The target was a DUF2314 domain-containing protein from Alphaproteobacteria.

Target sequence: MNAAIAEAQEGFPRFKAAVAGQGGGPAIEVALVKYGFAAKTKGAEVEHVFLGDVHAKDGVLWGVVNADPVYTDEVSEGDAVMIEDARVSDWLYVIDGRGIGGFTFKLMWKTFSPLEKAAYRAQPPFLWLAHQLFD

Starting minibinder sequence: MSLKEKFEKAYKEKLLESIGLAKNEEVQEKILDLFDGFIEKVYKAKKEGKDKDLEKIIDELFKELDEEVEKFLKENN

The two are predicted to dock like this:
Amino acid sequence: MNAAIAEAQEGFPRFKAAVAGQGGGPAIEVALVKYGFAAKTKGAEVEHVFLGDVHAKDGVLWGVVNADPVYTDEVSEGDAVMIEDARVSDWLYVIDGRGIGGFTFKLMWKTFSPLEKAAYRAQPPFLWLAHQLFD
Amino acid sequence: MSLKEKFEKAYKEKLLESIGLAKNEEVQEKILDLFDGFIEKVYKAKKEGKDKDLEKIIDELFKELDEEVEKFLKENN
Repeated sequence: MNAAIAEAQEGFPRFKAAVAGQGGGPAIEVALVKYGFAAKTKGAEVEHVFLGDVHAKDGVLWGVVNADPVYTDEVSEGDAVMIEDARVSDWLYVIDGRGIGGFTFKLMWKTFSPLEKAAYRAQPPFLWLAHQLFD
Repeated sequence: MSLKEKFEKAYKEKLLESIGLAKNEEVQEKILDLFDGFIEKVYKAKKEGKDKDLEKIIDELFKELDEEVEKFLKENN
């Protein structure tokens, strides 16, 4: 897990460049960031939450909380979040049905039961991720 | 409702229903494989530029998925 986080953090400039449109390639279909919030109510210090609709505005990256968190009370589904690099633990973006990134998510996915996988598959944006990302 | 929204609703309902019918995790895994194959067919249809008929093609793919799942469950559940 720590090696995957380090790989994600090292590669985050690639994600930022892609979101900002620097490559001139195909339009990004989906951009996600895994982001840490304080979650001390269950003894956990950090809850990692997916931010969707990631975009650049006035030189700053913003994302939207993708679903209600389980433990943290800092944010709720739909809240806009200014993205700080230090809080990012993973990222992915999708071009033409192909996912790039998802370093920690690939490790978690291997441990999920079929029921847990179905819960992710049943809703956007994970519903639209081609199997190429997970295999 | 848009085509995208109709697709997302139908997919969610069918996936959760199908998983709920499975007797064990092995059957659940196979159902997920069928649904992953279905998504690949949808992407292939989009890439081949069949936009004029995309909704009709998706409807046909859903019918095929329903038949595949029903057959699989009868034989393996």

All structures and outcomes described here were computed predictions, and binding was never measured.

The first variant carried Y43->M in the binder's second helix, where the tyrosine lay against target G97 and W128 and hydrogen-bonded to the W128 backbone. Predicted binding was reduced, so the starting sequence remained the working design. Methionine still reached both residues, but its side chain could not donate the hydrogen bond. That loss, or the loss of the flat ring, probably accounted for the drop.

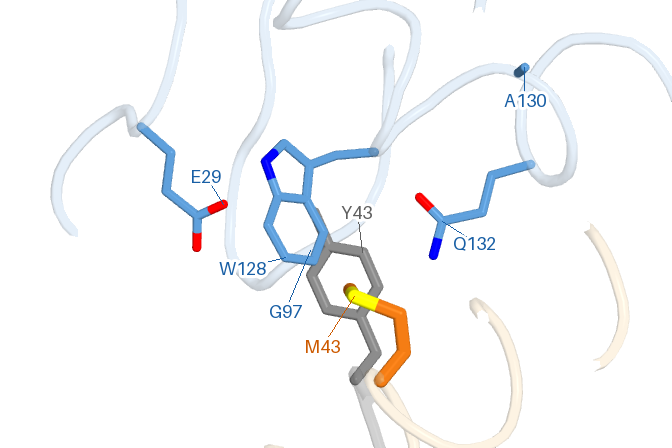
Binder Y43->M, with the old side chain in gray, the new one in orange, and target residues including G97 and W128 in blue. Here and below, any dashes link polar atoms that lie close in one sampled model; some don't hold up in repeat predictions, and the text doesn't count them.

In the first helix, Y11->E replaced a binder tyrosine that rested on target L127. The mutation was predicted to be severely damaging. The binder could no longer be placed reliably on the target, leaving no contacts to interpret. A plausible cause was the cost of stripping water from a charged group beside a hydrophobic leucine.

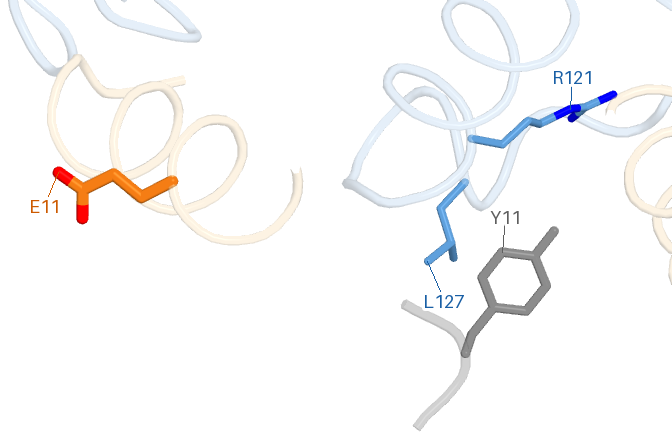
Binder Y11->E with target R121 and L127.

L32->I altered a second-helix leucine in contact with target P114, K117 and A118. This variant was predicted to bind far more weakly, and it yielded no trustworthy arrangement of the complex. Although the two residues are isomers, isoleucine branches closer to the backbone, which may have spoiled the fit or strained the helix.

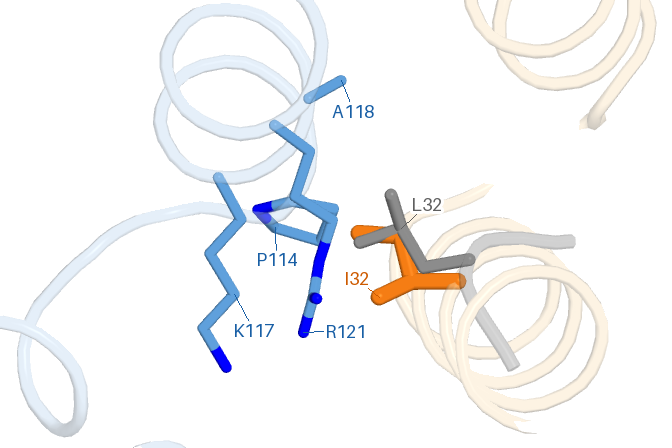
Binder L32->I with target P114, K117, A118 and R121.

Y11->V put a small, branched side chain in place of the binder ring that met target L127. Predicted binding was reduced. Valine still touched L127, and binder I39 gained contacts with target L127 and W128, but these did not compensate. A nonpolar residue seemed to suit position 11 better than a charged one, though valine probably filled too little of the space.

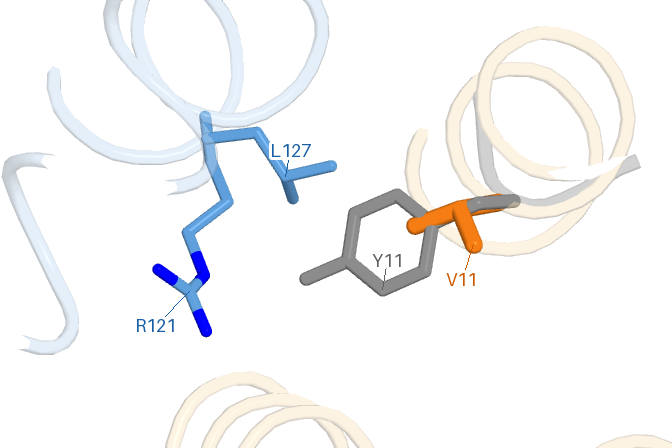
Binder Y11->V beside target R121 and L127.

E40->S shortened a second-helix glutamate that leaned on target H131 and hydrogen-bonded to it. The mutation was predicted to be advantageous and entered the working design. Serine only grazed H131, so the contacts did not explain the gain. Perhaps the original hydrogen bond had not repaid the cost of holding a long, charged side chain in place.

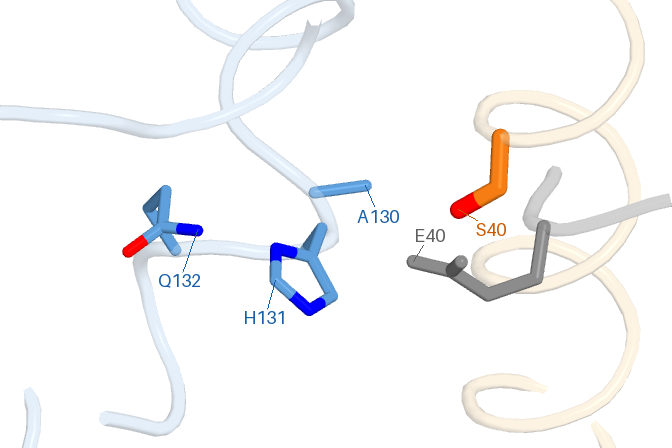
Binder E40->S with target A130, H131 and Q132.

Near the start of the second helix, E25->D trimmed a methylene from a glutamate touching target P114. The variant was predicted to bind more weakly than the new working design. Aspartate kept both the charge and the P114 contact, leaving the cause unclear, though its lower tendency to form helices may have contributed.

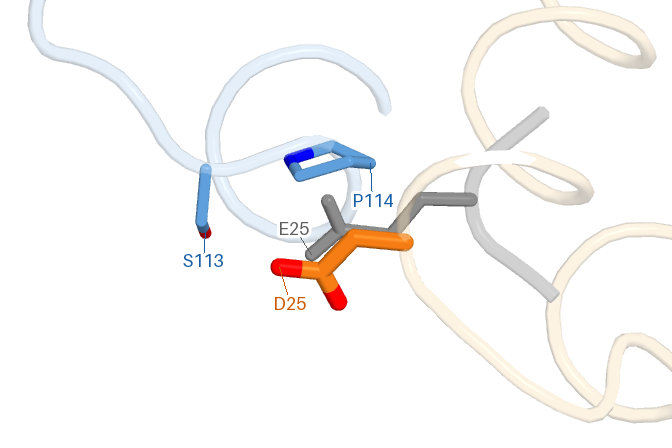
Binder E25->D near target S113 and P114.

Binder Q28 sat against target P114 and L115, and Q28->L exchanged its amide for a hydrocarbon branch. Predicted binding was sharply reduced, with no dependable model of the bound state. Despite its nonpolar neighbours, this position may have needed glutamine's slender shape or polar tip.

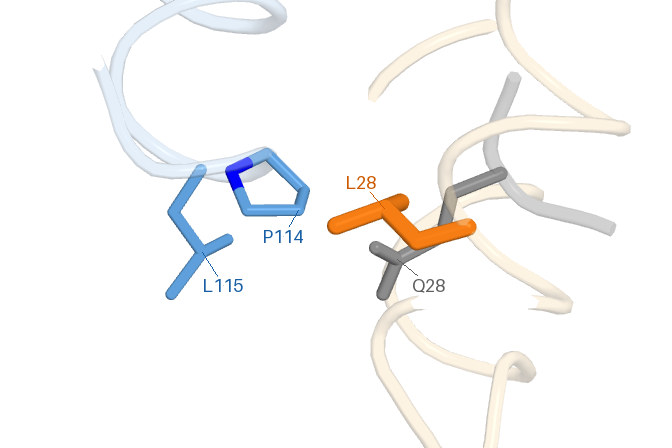
Binder Q28->L with target P114 and L115.

F7->L removed a first-helix aromatic ring that contacted target W128. This variant was predicted to bind much more tightly, and L7 joined S40 in the working design. Leucine maintained the contact, while binder K4, which had touched W128 in the starting design, met it again. The smaller side chain may have let the helix settle more closely around the tryptophan.

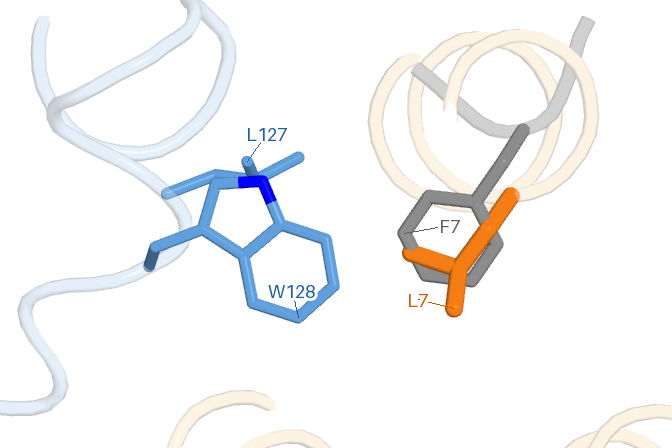
Binder F7->L beside target L127 and W128.

D36->E lengthened a second-helix aspartate that formed a salt bridge with target R121 and touched A130. The mutation was predicted to be damaging. Glutamate lay against target R121 and H131 and hydrogen-bonded to the histidine, but the salt bridge disappeared. The added length apparently carried the charge past its best position for pairing with the arginine.

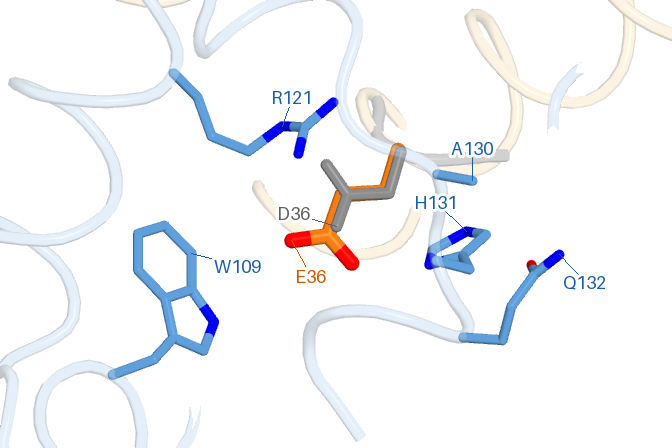
Binder D36->E among target residues including R121, A130 and H131.

Farther along that helix, K47->E reversed the charge of a lysine salt-bridged to D96 in a target loop. Predicted binding was greatly reduced. The glutamate made no lasting contact with the target, most likely because attraction to D96 had turned into repulsion.

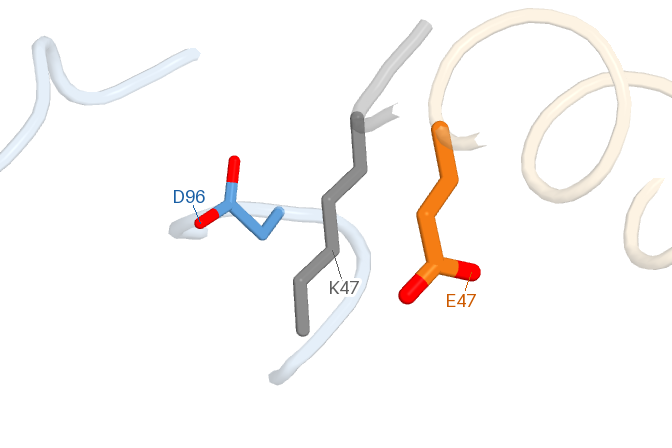
Binder K47->E with target D96.

Q28->Y introduced an aromatic ring where the binder's glutamine met target P114 and L115. The variant was predicted to bind much more weakly, and its placement on the target was uncertain. Together with the leucine result, this suggested that a more hydrophobic surface could not substitute for glutamine's flexibility and amide group.

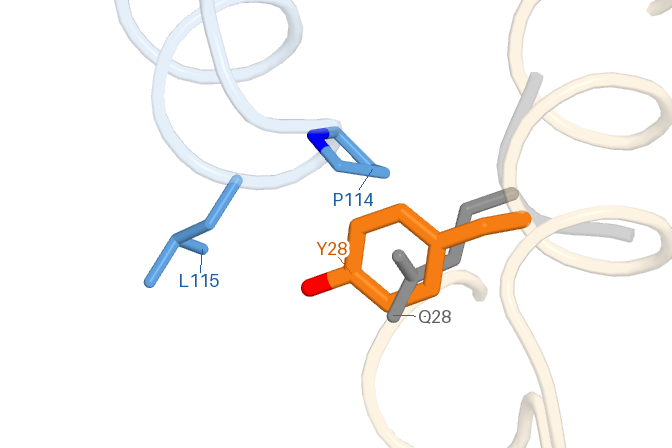
Binder Q28->Y near target P114 and L115.

E8->A cut back a first-helix glutamate that nestled against target P124, L127 and W128 and hydrogen-bonded to the tryptophan. This was predicted to be highly damaging. Alanine merely brushed P124 and L127, and the salt bridge between binder E29 and target K117 also vanished. Binder I19 gained a contact with target L115, and binder S40 a hydrogen bond to target H131, but these apparently could not replace the hold on W128.

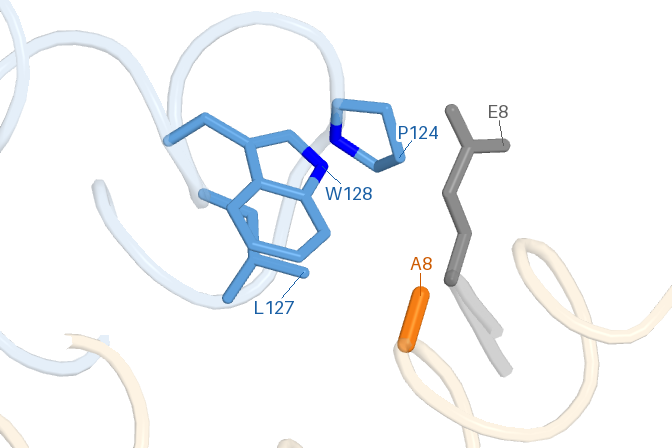
Binder E8->A with target P124, L127 and W128.

E8->D kept the charge of that same glutamate while shortening the chain that reached target P124, L127 and W128. Predicted binding was again strongly reduced. Aspartate touched only P124. Binder I19 picked up target L115, but binder L15, E29 and Y43 lost their respective interactions with target A122, K117 and V94. Negative charge alone seemed insufficient without the reach to bond to W128.

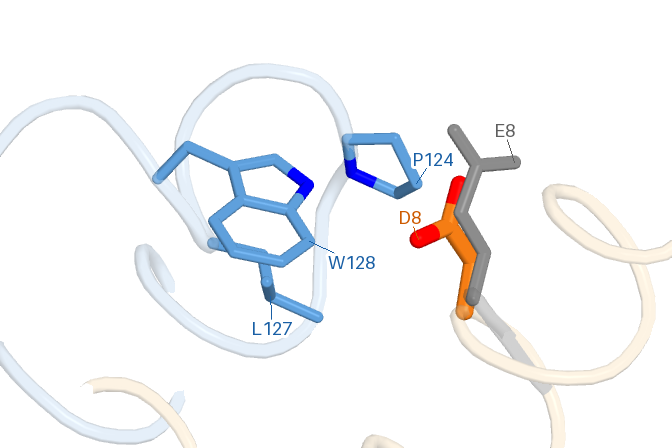
Binder E8->D beside target P124, L127 and W128.

Y43->W enlarged a binder ring that by now contacted target E29, V94, G97, W128 and L133 and still hydrogen-bonded to the W128 backbone. The variant was predicted to bind more weakly. Tryptophan preserved the hydrogen bond and every contact except G97. Considered alongside methionine, it suggested that the site favored a hydrogen-bond donor on a ring of tyrosine's size.

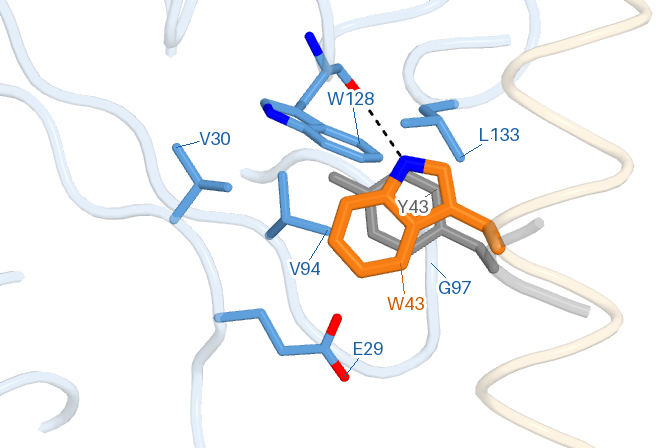
Binder Y43->W among target residues including E29, V94, G97, W128 and L133.

E8->N placed a short, neutral amide where the binder's glutamate had hydrogen-bonded to target W128 and touched P124 and L127. The mutation was predicted to be very damaging. Asparagine retained only L127, while binder L15, E29 and Y43 lost their respective interactions with target A122, K117 and E29. Every replacement of E8 had given up W128 and disturbed distant contacts, implying that this glutamate helped orient the whole binder.

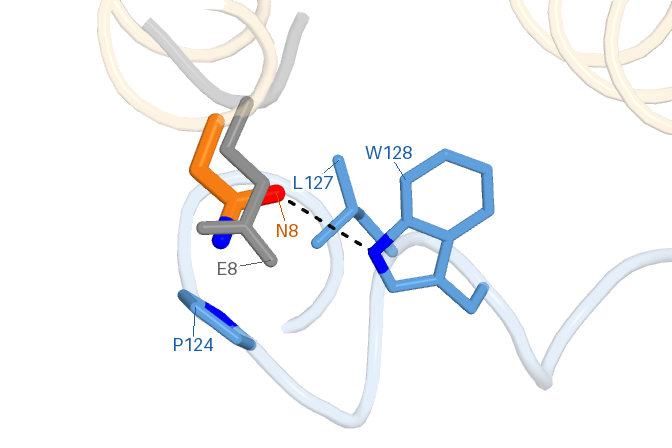
Binder E8->N near target P124, L127 and W128.

K46->N removed the positive charge of a second-helix lysine salt-bridged to target E29. Predicted binding was essentially unchanged, and the working design kept its lysine. Asparagine formed no persistent contact with the target, so the bridge seemed to contribute little, as is common when water competes for both charges.

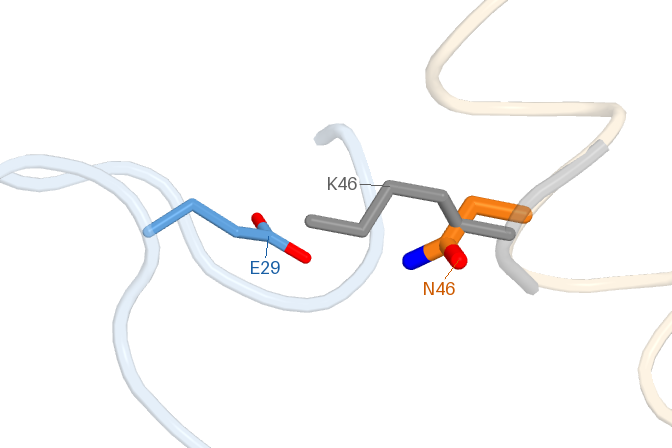
Binder K46->N with target E29.

Y11->F took the hydroxyl off the binder tyrosine lying against target L127. Predicted binding was improved, and the mutation was kept. Phenylalanine touched the same leucine, so no new contact explained the gain. Given the glutamate and valine results, the position appeared to prefer a large hydrophobic ring with no polar group to accommodate.

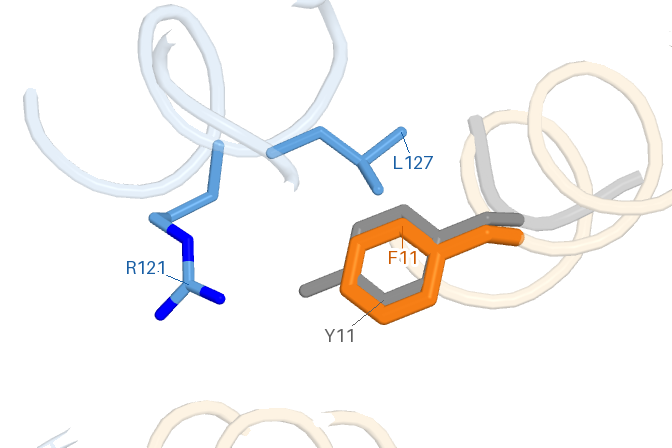
Binder Y11->F near target R121 and L127.

The best design overall combined F7->L, Y11->F and E40->S. Its interface was modelled with confidence, and it was predicted to bind far more tightly than the starting minibinder.

Final sequence: MSLKEKLEKAFKEKLLESIGLAKNEEVQEKILDLFDGFISKVYKAKKEGKDKDLEKIIDELFKELDEEVEKFLKENN

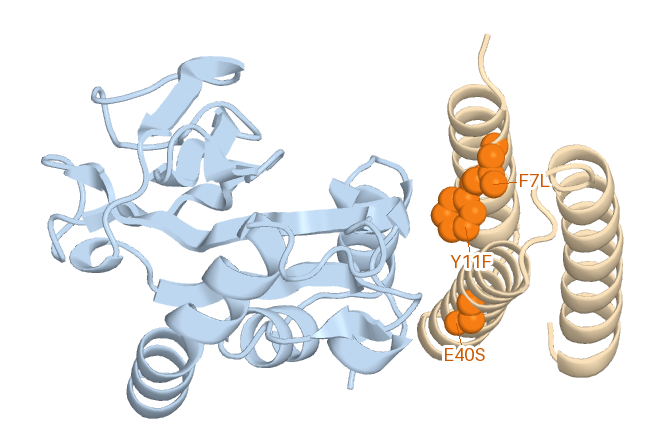
The whole final complex, with the target in pale blue, the binder in pale orange, and side chains that differ from the start as orange spheres.

The predictions favored a binder that fitted closely around target L127 and W128. On the first helix, that meant a glutamate at position 8, long enough to hydrogen-bond to W128, with leucine at 7 and a nonpolar aromatic ring at 11. On the second, it meant tyrosine at 43 for the W128 backbone, a short acidic side chain at 36 for target R121, and a positive rather than negative charge at 47 for target D96. Around target P114, binder E25, Q28 and L32 were preferred to every alternative tried. A small serine suited position 40, while the charge at 46 appeared dispensable.

The changes to avoid, by these predictions, were shortening E8, placing an acid at 11 or 47, putting a bulky hydrophobic residue at 28, and moving the branch point at 32. Shrinking the side chain at 11, replacing Y43, or swapping glutamate and aspartate at 25 or 36 carried smaller but clear predicted costs.